Side-chain recognition in a minibinder for a thioesterase domain

The target is a thioesterase domain-containing protein from Robiginitomaculum sp.: MTDRFAKAARDGTTHVDGFNQISQGLLPGHMGIEFTHMEPDRIEAFLQIEQHHLNPSGFLHGGTVVSLADTLAGYATVINLPEGATGFTTIELKTNFLSTAANGKLFGRAKPLHIGRSTQVWDVETWREADQKITAHFRCTQMVFFAKG

The starting design is a 94-residue minibinder: GAAVVAIASSPVLQADLERVRRELRERYRDEDDLRVILLARSLDPDPEDPPPVVLVVIRQRKGKRVAVHPEELRRSELRAEDVAILIDAYLARN

Structure prediction before any mutation:
């Protein structure tokens, strides 16, 4: 084991820092998504709204909101995978857009509705910084994979 | 026992990850609040030089959580005894 690994283990690093690093160079990192809390039953993240997050009308693109919510749900699924799982896929997602924003931060929080062996269902709420109003409700269903026996 | 999960989108590391997963599962069979994730990123890996595997360690004990910074584990470093040194060190901090 290299000294680098031993030092990292002794110093401790929050799992949020690790997951933010995993996102670099991938969609969550390109969207500016930063995790701030990672527990099995509560995952939180935000992004700072910039020009590239907006639709032509100057408000959050619906895809920006879905990107934040789906990222939250996906990472939540990974940290809740059961023994023997080899991965998962999203079989359905739905978003109801309830309000919008043009600036400031967009926050999200994922909470589980169901964590089973074969499936997981995750709810994500998003809200805007200015007045903390909910911008969207998102739900997805994940199918868990296992190796063939 | 511990939940040990190996995620590989490509067959390149699949056997190596499954071997490590099984050995870690046996090693931590008495750890009910431990979850270990080994993630092989799917970036069209070169079989001779696959991308590193990410290790995440999660423990939930009295409301505390511990996770390992993503450690890049080369194929030659995918041995249960070596990974366990990291896991044990992180568990000792909690």

The site spans the target's N-terminal helix around F5, a helical patch bearing F19 and I22, and a stretch from V78 to G87 that includes the acidic E83. All structures and effects on binding described here come from computational prediction, not measurement. Each candidate is made from, and compared with, the current lead, initially the starting design.

1. Q to E at position 60 alters a third-strand residue resting against target P40. The binder with this substitution is predicted to be comparable to the current lead, which stays. The glutamate only grazes P40, suggesting that this contact matters little.

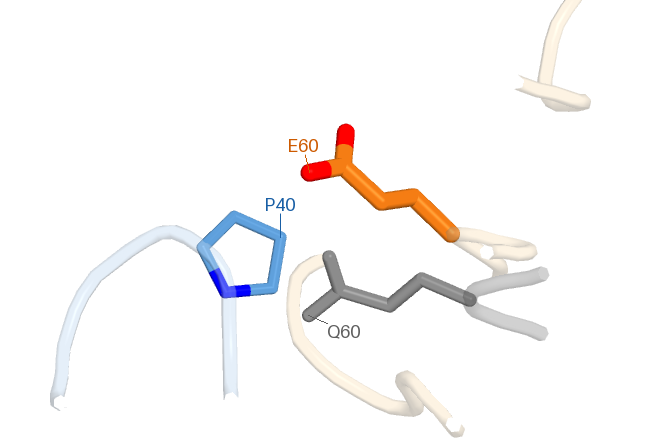
Q to E at position 60 beside target P40, with the old side chain gray, the new one orange and target residues blue. Dashes in these pictures mark polar contacts in a single prediction; the text counts only contacts that most of the models share.

2. I to L at position 85 changes a second-helix residue touching target M1. Once it is introduced, modelled binding is neither tighter nor weaker, and isoleucine is retained. Leucine also meets M1, so either hydrophobic shape seems adequate.

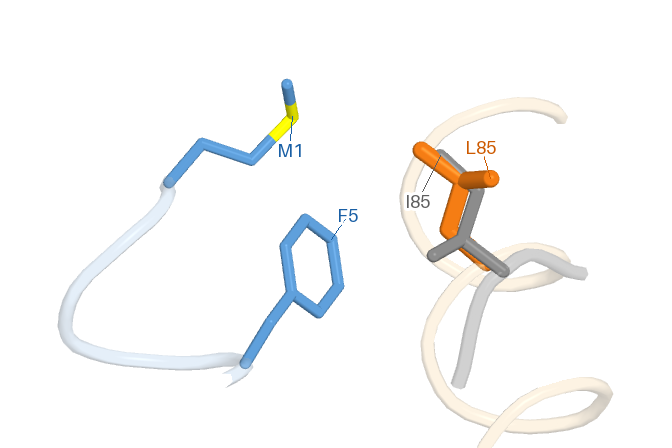
I to L at position 85, with target M1 and F5.

3. I to N at position 37 comes with R to K at position 65. The isoleucine lies against target V78 and I79; the arginine hydrogen-bonds to target H15 and touches E39. Together they probably impair predicted binding, and both are dropped. The candidate cannot be placed reliably on the target. A polar amide may suit the hydrophobic patch poorly, but the lysine could also be responsible.

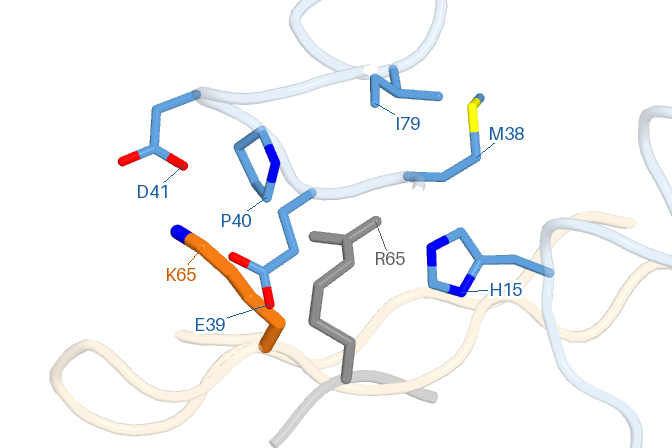
R to K at position 65, overlaid on the earlier pose, with target H15, M38, E39, P40, D41 and I79.

4. I to Y at position 58 accompanies L to I at position 78. The third-strand isoleucine touches target I79, while the loop leucine has no lasting target contact. Introducing the pair increases predicted affinity, and this becomes the current lead. Binder Y58 reaches target P40 and I79 and hydrogen-bonds to the I79 backbone; binder I78 makes no stable contact. A ring with a polar tip plausibly suits this spot, though neither substitution is tested alone.

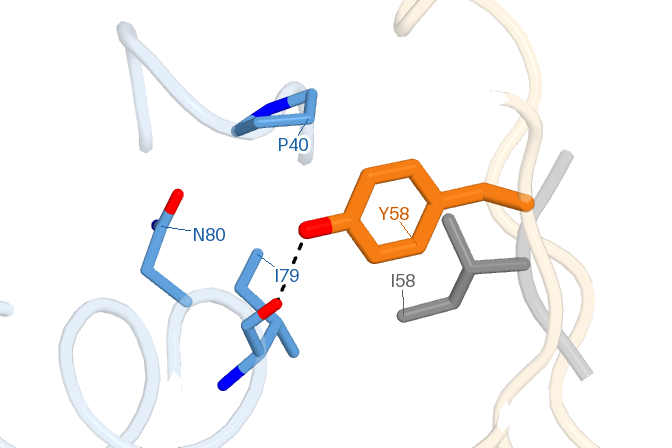
I to Y at position 58, with target P40, I79 and N80.

5. V to T at position 5 is paired with D to E at position 33. The first-strand valine lies against target L81 and A85; the loop aspartate has no regular partner. This candidate shows a loss in computed affinity and is set aside. Threonine hydrogen-bonds to the target P82 backbone but gives up L81, and binder V4 loses a backbone bond to target G84. The new bond may not repay the disturbed packing.

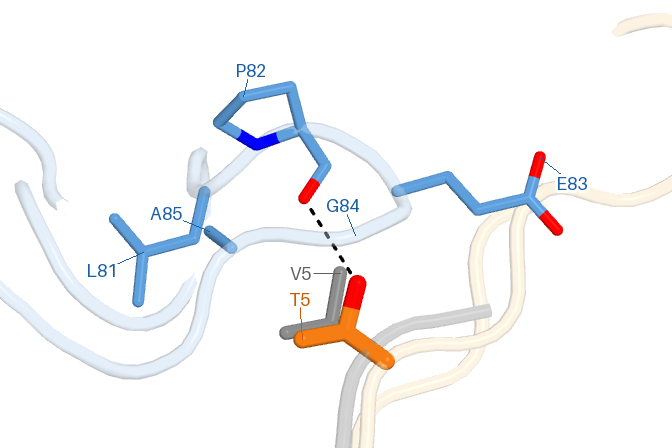
V to T at position 5, with target L81 through A85.

6. Consider V to L at position 5, again replacing the valine on target L81 and A85, with L to W at position 73, which touches target F5. The pair tends to worsen predicted binding and is not kept. Tryptophan still meets F5, and leucine touches target L81, P82 and E83, but binder V4 loses its backbone bonds to target E83 and G84. Extra bulk may displace the first strand, although tryptophan's share is unknown.

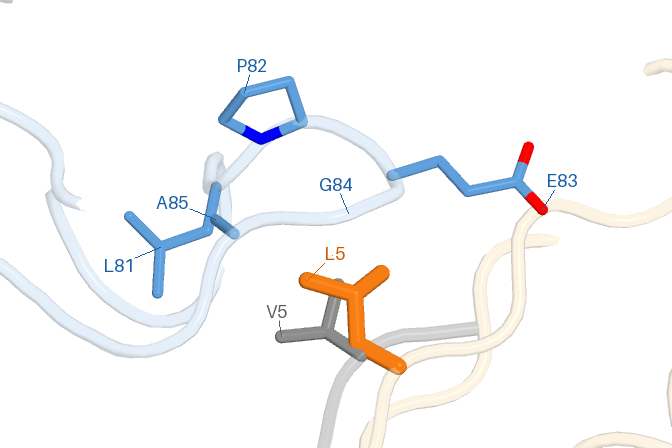
V to L at position 5, with target L81 through A85.

7. D to Q at position 49 removes a charge from a loop position with no persistent target contact. The resulting binder is predicted to match the current lead, which stays. Glutamine finds no partner either, and losing the bond between binder V4 and target G84 has no evident cost.

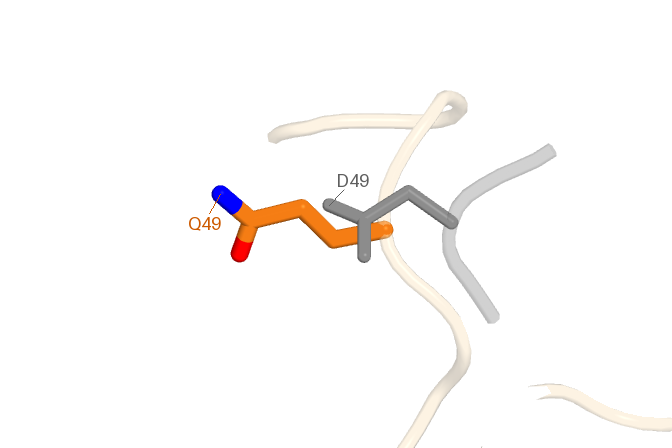
D to Q at position 49, with no target residue near enough to draw.

8. E to Q at position 31, in a loop, joins R to Y at position 59, in the third strand. Neither original residue steadily touches the target. Once both are introduced, predicted binding becomes far tighter, making this the current lead. The new residues also lack stable contacts, so direct interactions do not explain the gain. Elsewhere, binder L39 now meets target F19, and binder R41 lies against target I22 and bonds to its backbone. The pair may act indirectly, by changing how the sheet sits.

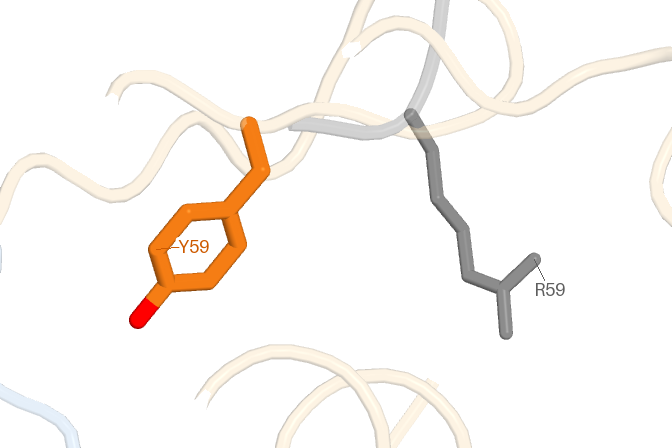
R to Y at position 59, with the old binder overlaid on the new pose and no target residue near enough to draw.

9. D to V at position 82 replaces a second-helix aspartate that hydrogen-bonds to target T2 and touches T2 and F5. It probably impairs binding, by a large predicted margin, and is discarded. Valine keeps only F5. With no polar group it cannot bond to T2, the likely reason for the loss.

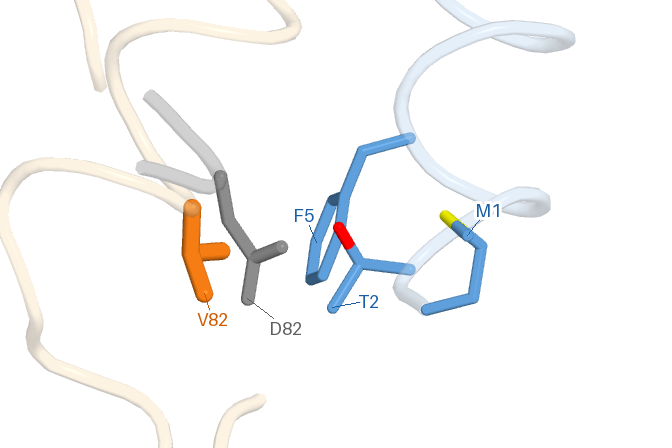
D to V at position 82, with target M1, T2 and F5.

10. E to D at position 77 shortens a loop residue touching target M1. Introducing it leaves computed affinity about unchanged, and glutamate is retained. Aspartate still reaches M1, so the extra length appears unnecessary.

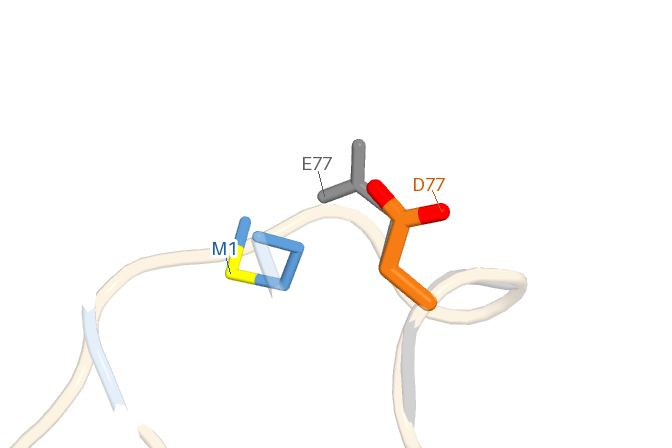
E to D at position 77, with target M1.

11. I to F at position 37 is combined with V to Y at position 68. The isoleucine touches target I79; the fourth-strand valine rests on target H15 and F19 and pairs its backbone with that of H15. The candidate shows a loss in predicted affinity and is dropped. Phenylalanine spreads across target V78, I79 and L81, while tyrosine meets target H15, D17 and G18 but loses F19 and the backbone bond. The ring at 68 may be too bulky, though either substitution could contribute.

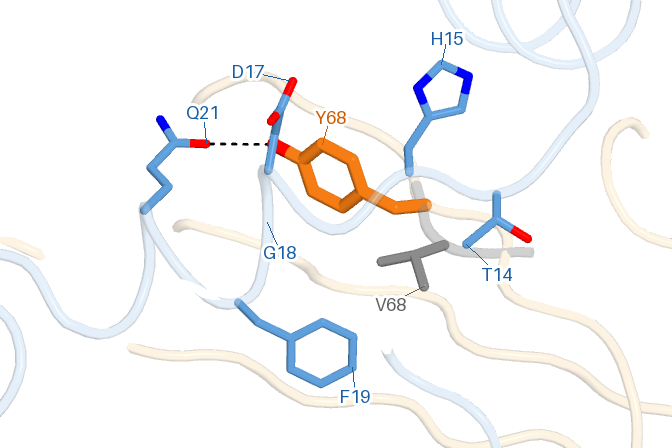
V to Y at position 68, with target T14, H15, D17, G18, F19 and Q21.

12. Consider R to L at position 41, again with V to Y at position 68, the valine on target H15 and F19. The second-strand arginine bonds to the backbones of target I22 and Q24 and touches I22 and L26. The pair greatly worsens modelled binding and is not kept. Leucine preserves the packing but cannot donate those hydrogen bonds, and tyrosine merely brushes target T13. Both changes plausibly cost something.

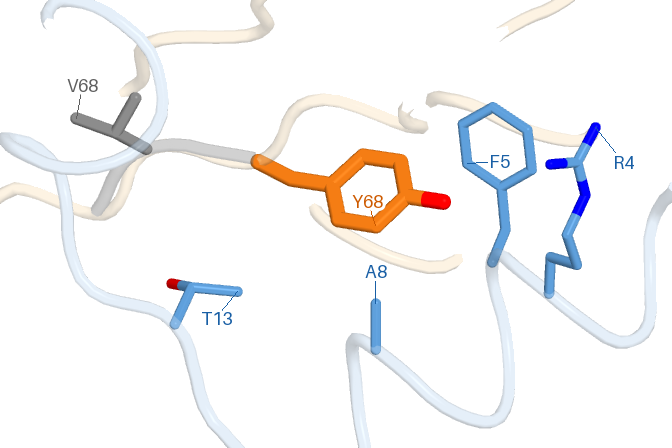
V to Y at position 68, with the old binder overlaid on the new pose and target R4, F5, A8 and T13.

13. V to M at position 54 lengthens a third-strand residue touching target I22. This binder is predicted to be stronger than the current lead and replaces it. Methionine covers target Q21 as well as I22, while binder L39 gains target Y75 and binder V68 gains target T14 and V16. The flexible, nonpolar chain probably fills space that valine cannot reach.

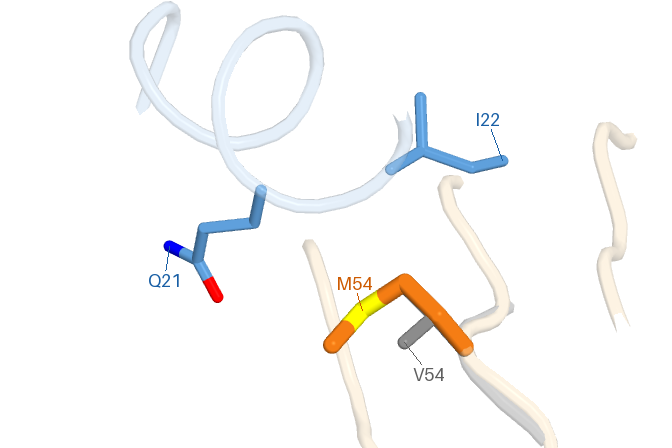
V to M at position 54, with target Q21 and I22.

14. R to Q at position 41 accompanies L to A at position 73. The arginine engages target I22, Q24 and L26, and the leucine now touches target M1. Once both are introduced, predicted binding becomes far weaker, and the current lead stays. Alanine still meets M1, but glutamine keeps only its packing on I22. Like leucine at 41, it loses both hydrogen bonds, perhaps here for lack of reach. Neither replacement of the arginine is tested alone.

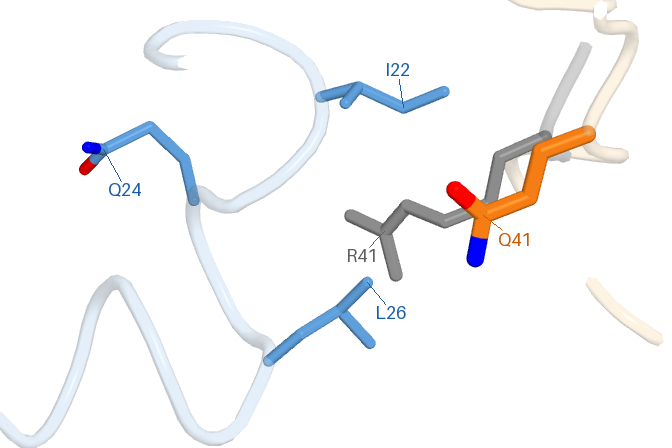
R to Q at position 41, with target I22, Q24 and L26.

15. L to I at position 86 reshapes a second-helix residue lying across target F5, A8 and A9. It probably impairs modelled binding and is dropped. Isoleucine retains only F5, suggesting that branching close to the backbone keeps it from reaching the alanines.

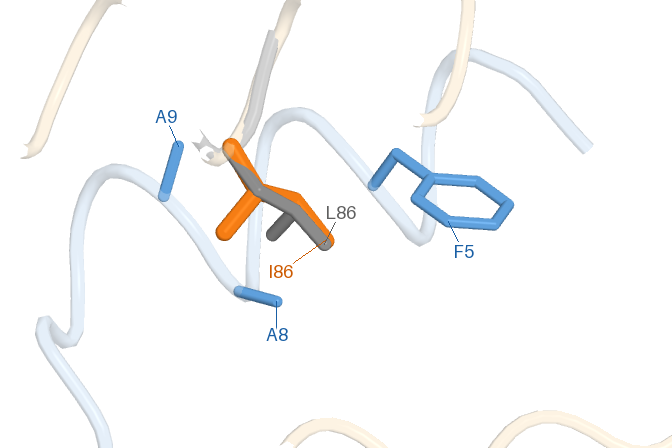
L to I at position 86, with target F5, A8 and A9.

16. E to L at position 72 changes a fourth-strand residue whose backbone hydrogen-bonds to target R4. Introducing it sharply decreases predicted affinity, and glutamate is retained. The bond survives, so local contacts do not explain the loss. Elsewhere, binder L39, V56 and Y58 lose target Y75, F19 and M38 respectively, hinting at a broader shift.

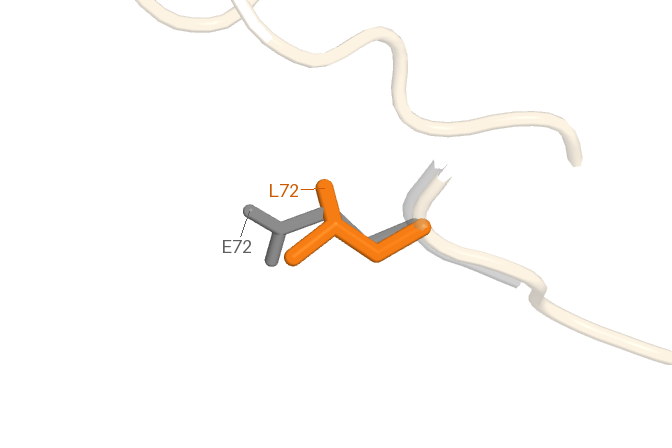
E to L at position 72, with no target residue near enough to draw.

The best design is candidate 13, predicted to bind far better than the start. It carries E to Q at position 31, V to M at 54, I to Y at 58, R to Y at 59 and L to I at 78: GAAVVAIASSPVLQADLERVRRELRERYRDQDDLRVILLARSLDPDPEDPPPVMLVVYYQRKGKRVAVHPEELRRSEIRAEDVAILIDAYLARN

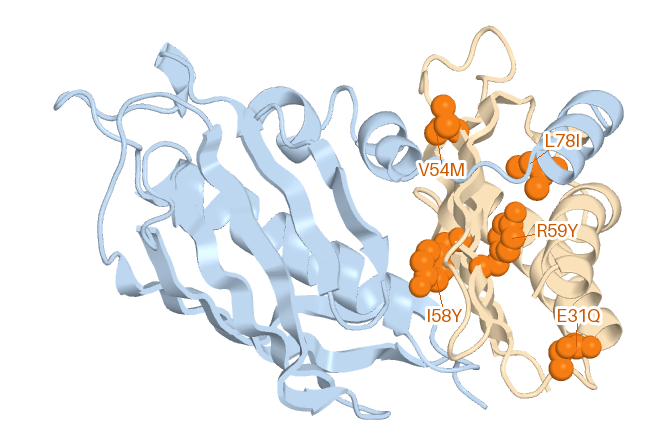
The final complex, with the target pale blue, the binder pale orange and side chains that differ from the start as orange spheres.

The predictions favor a hydrophobic sheet face, with binder I37, L39, M54, V56 and Y58 covering target F19, I22, Y75, V78 and I79. Methionine's reach suits position 54, and leucine suits position 86 against the target's N-terminal helix. Polar residues surround this core: binder D82 bonds to target T2, and binder R41 to the target backbone at I22 and Q24. Binder R21 and R25 form salt bridges with target E83, and binder E71 with target R4, although these go untested.

The predictions argue against valine at 82, isoleucine at 86 and leucine at 72. Evidence from paired substitutions also favors keeping arginine at 41, isoleucine at 37 and compact valines at 5 and 68. Positions 49, 60, 77 and 85 tolerate the modest changes tried, while positions 31 and 59, as a pair, suggest that residues outside the interface deserve attention too.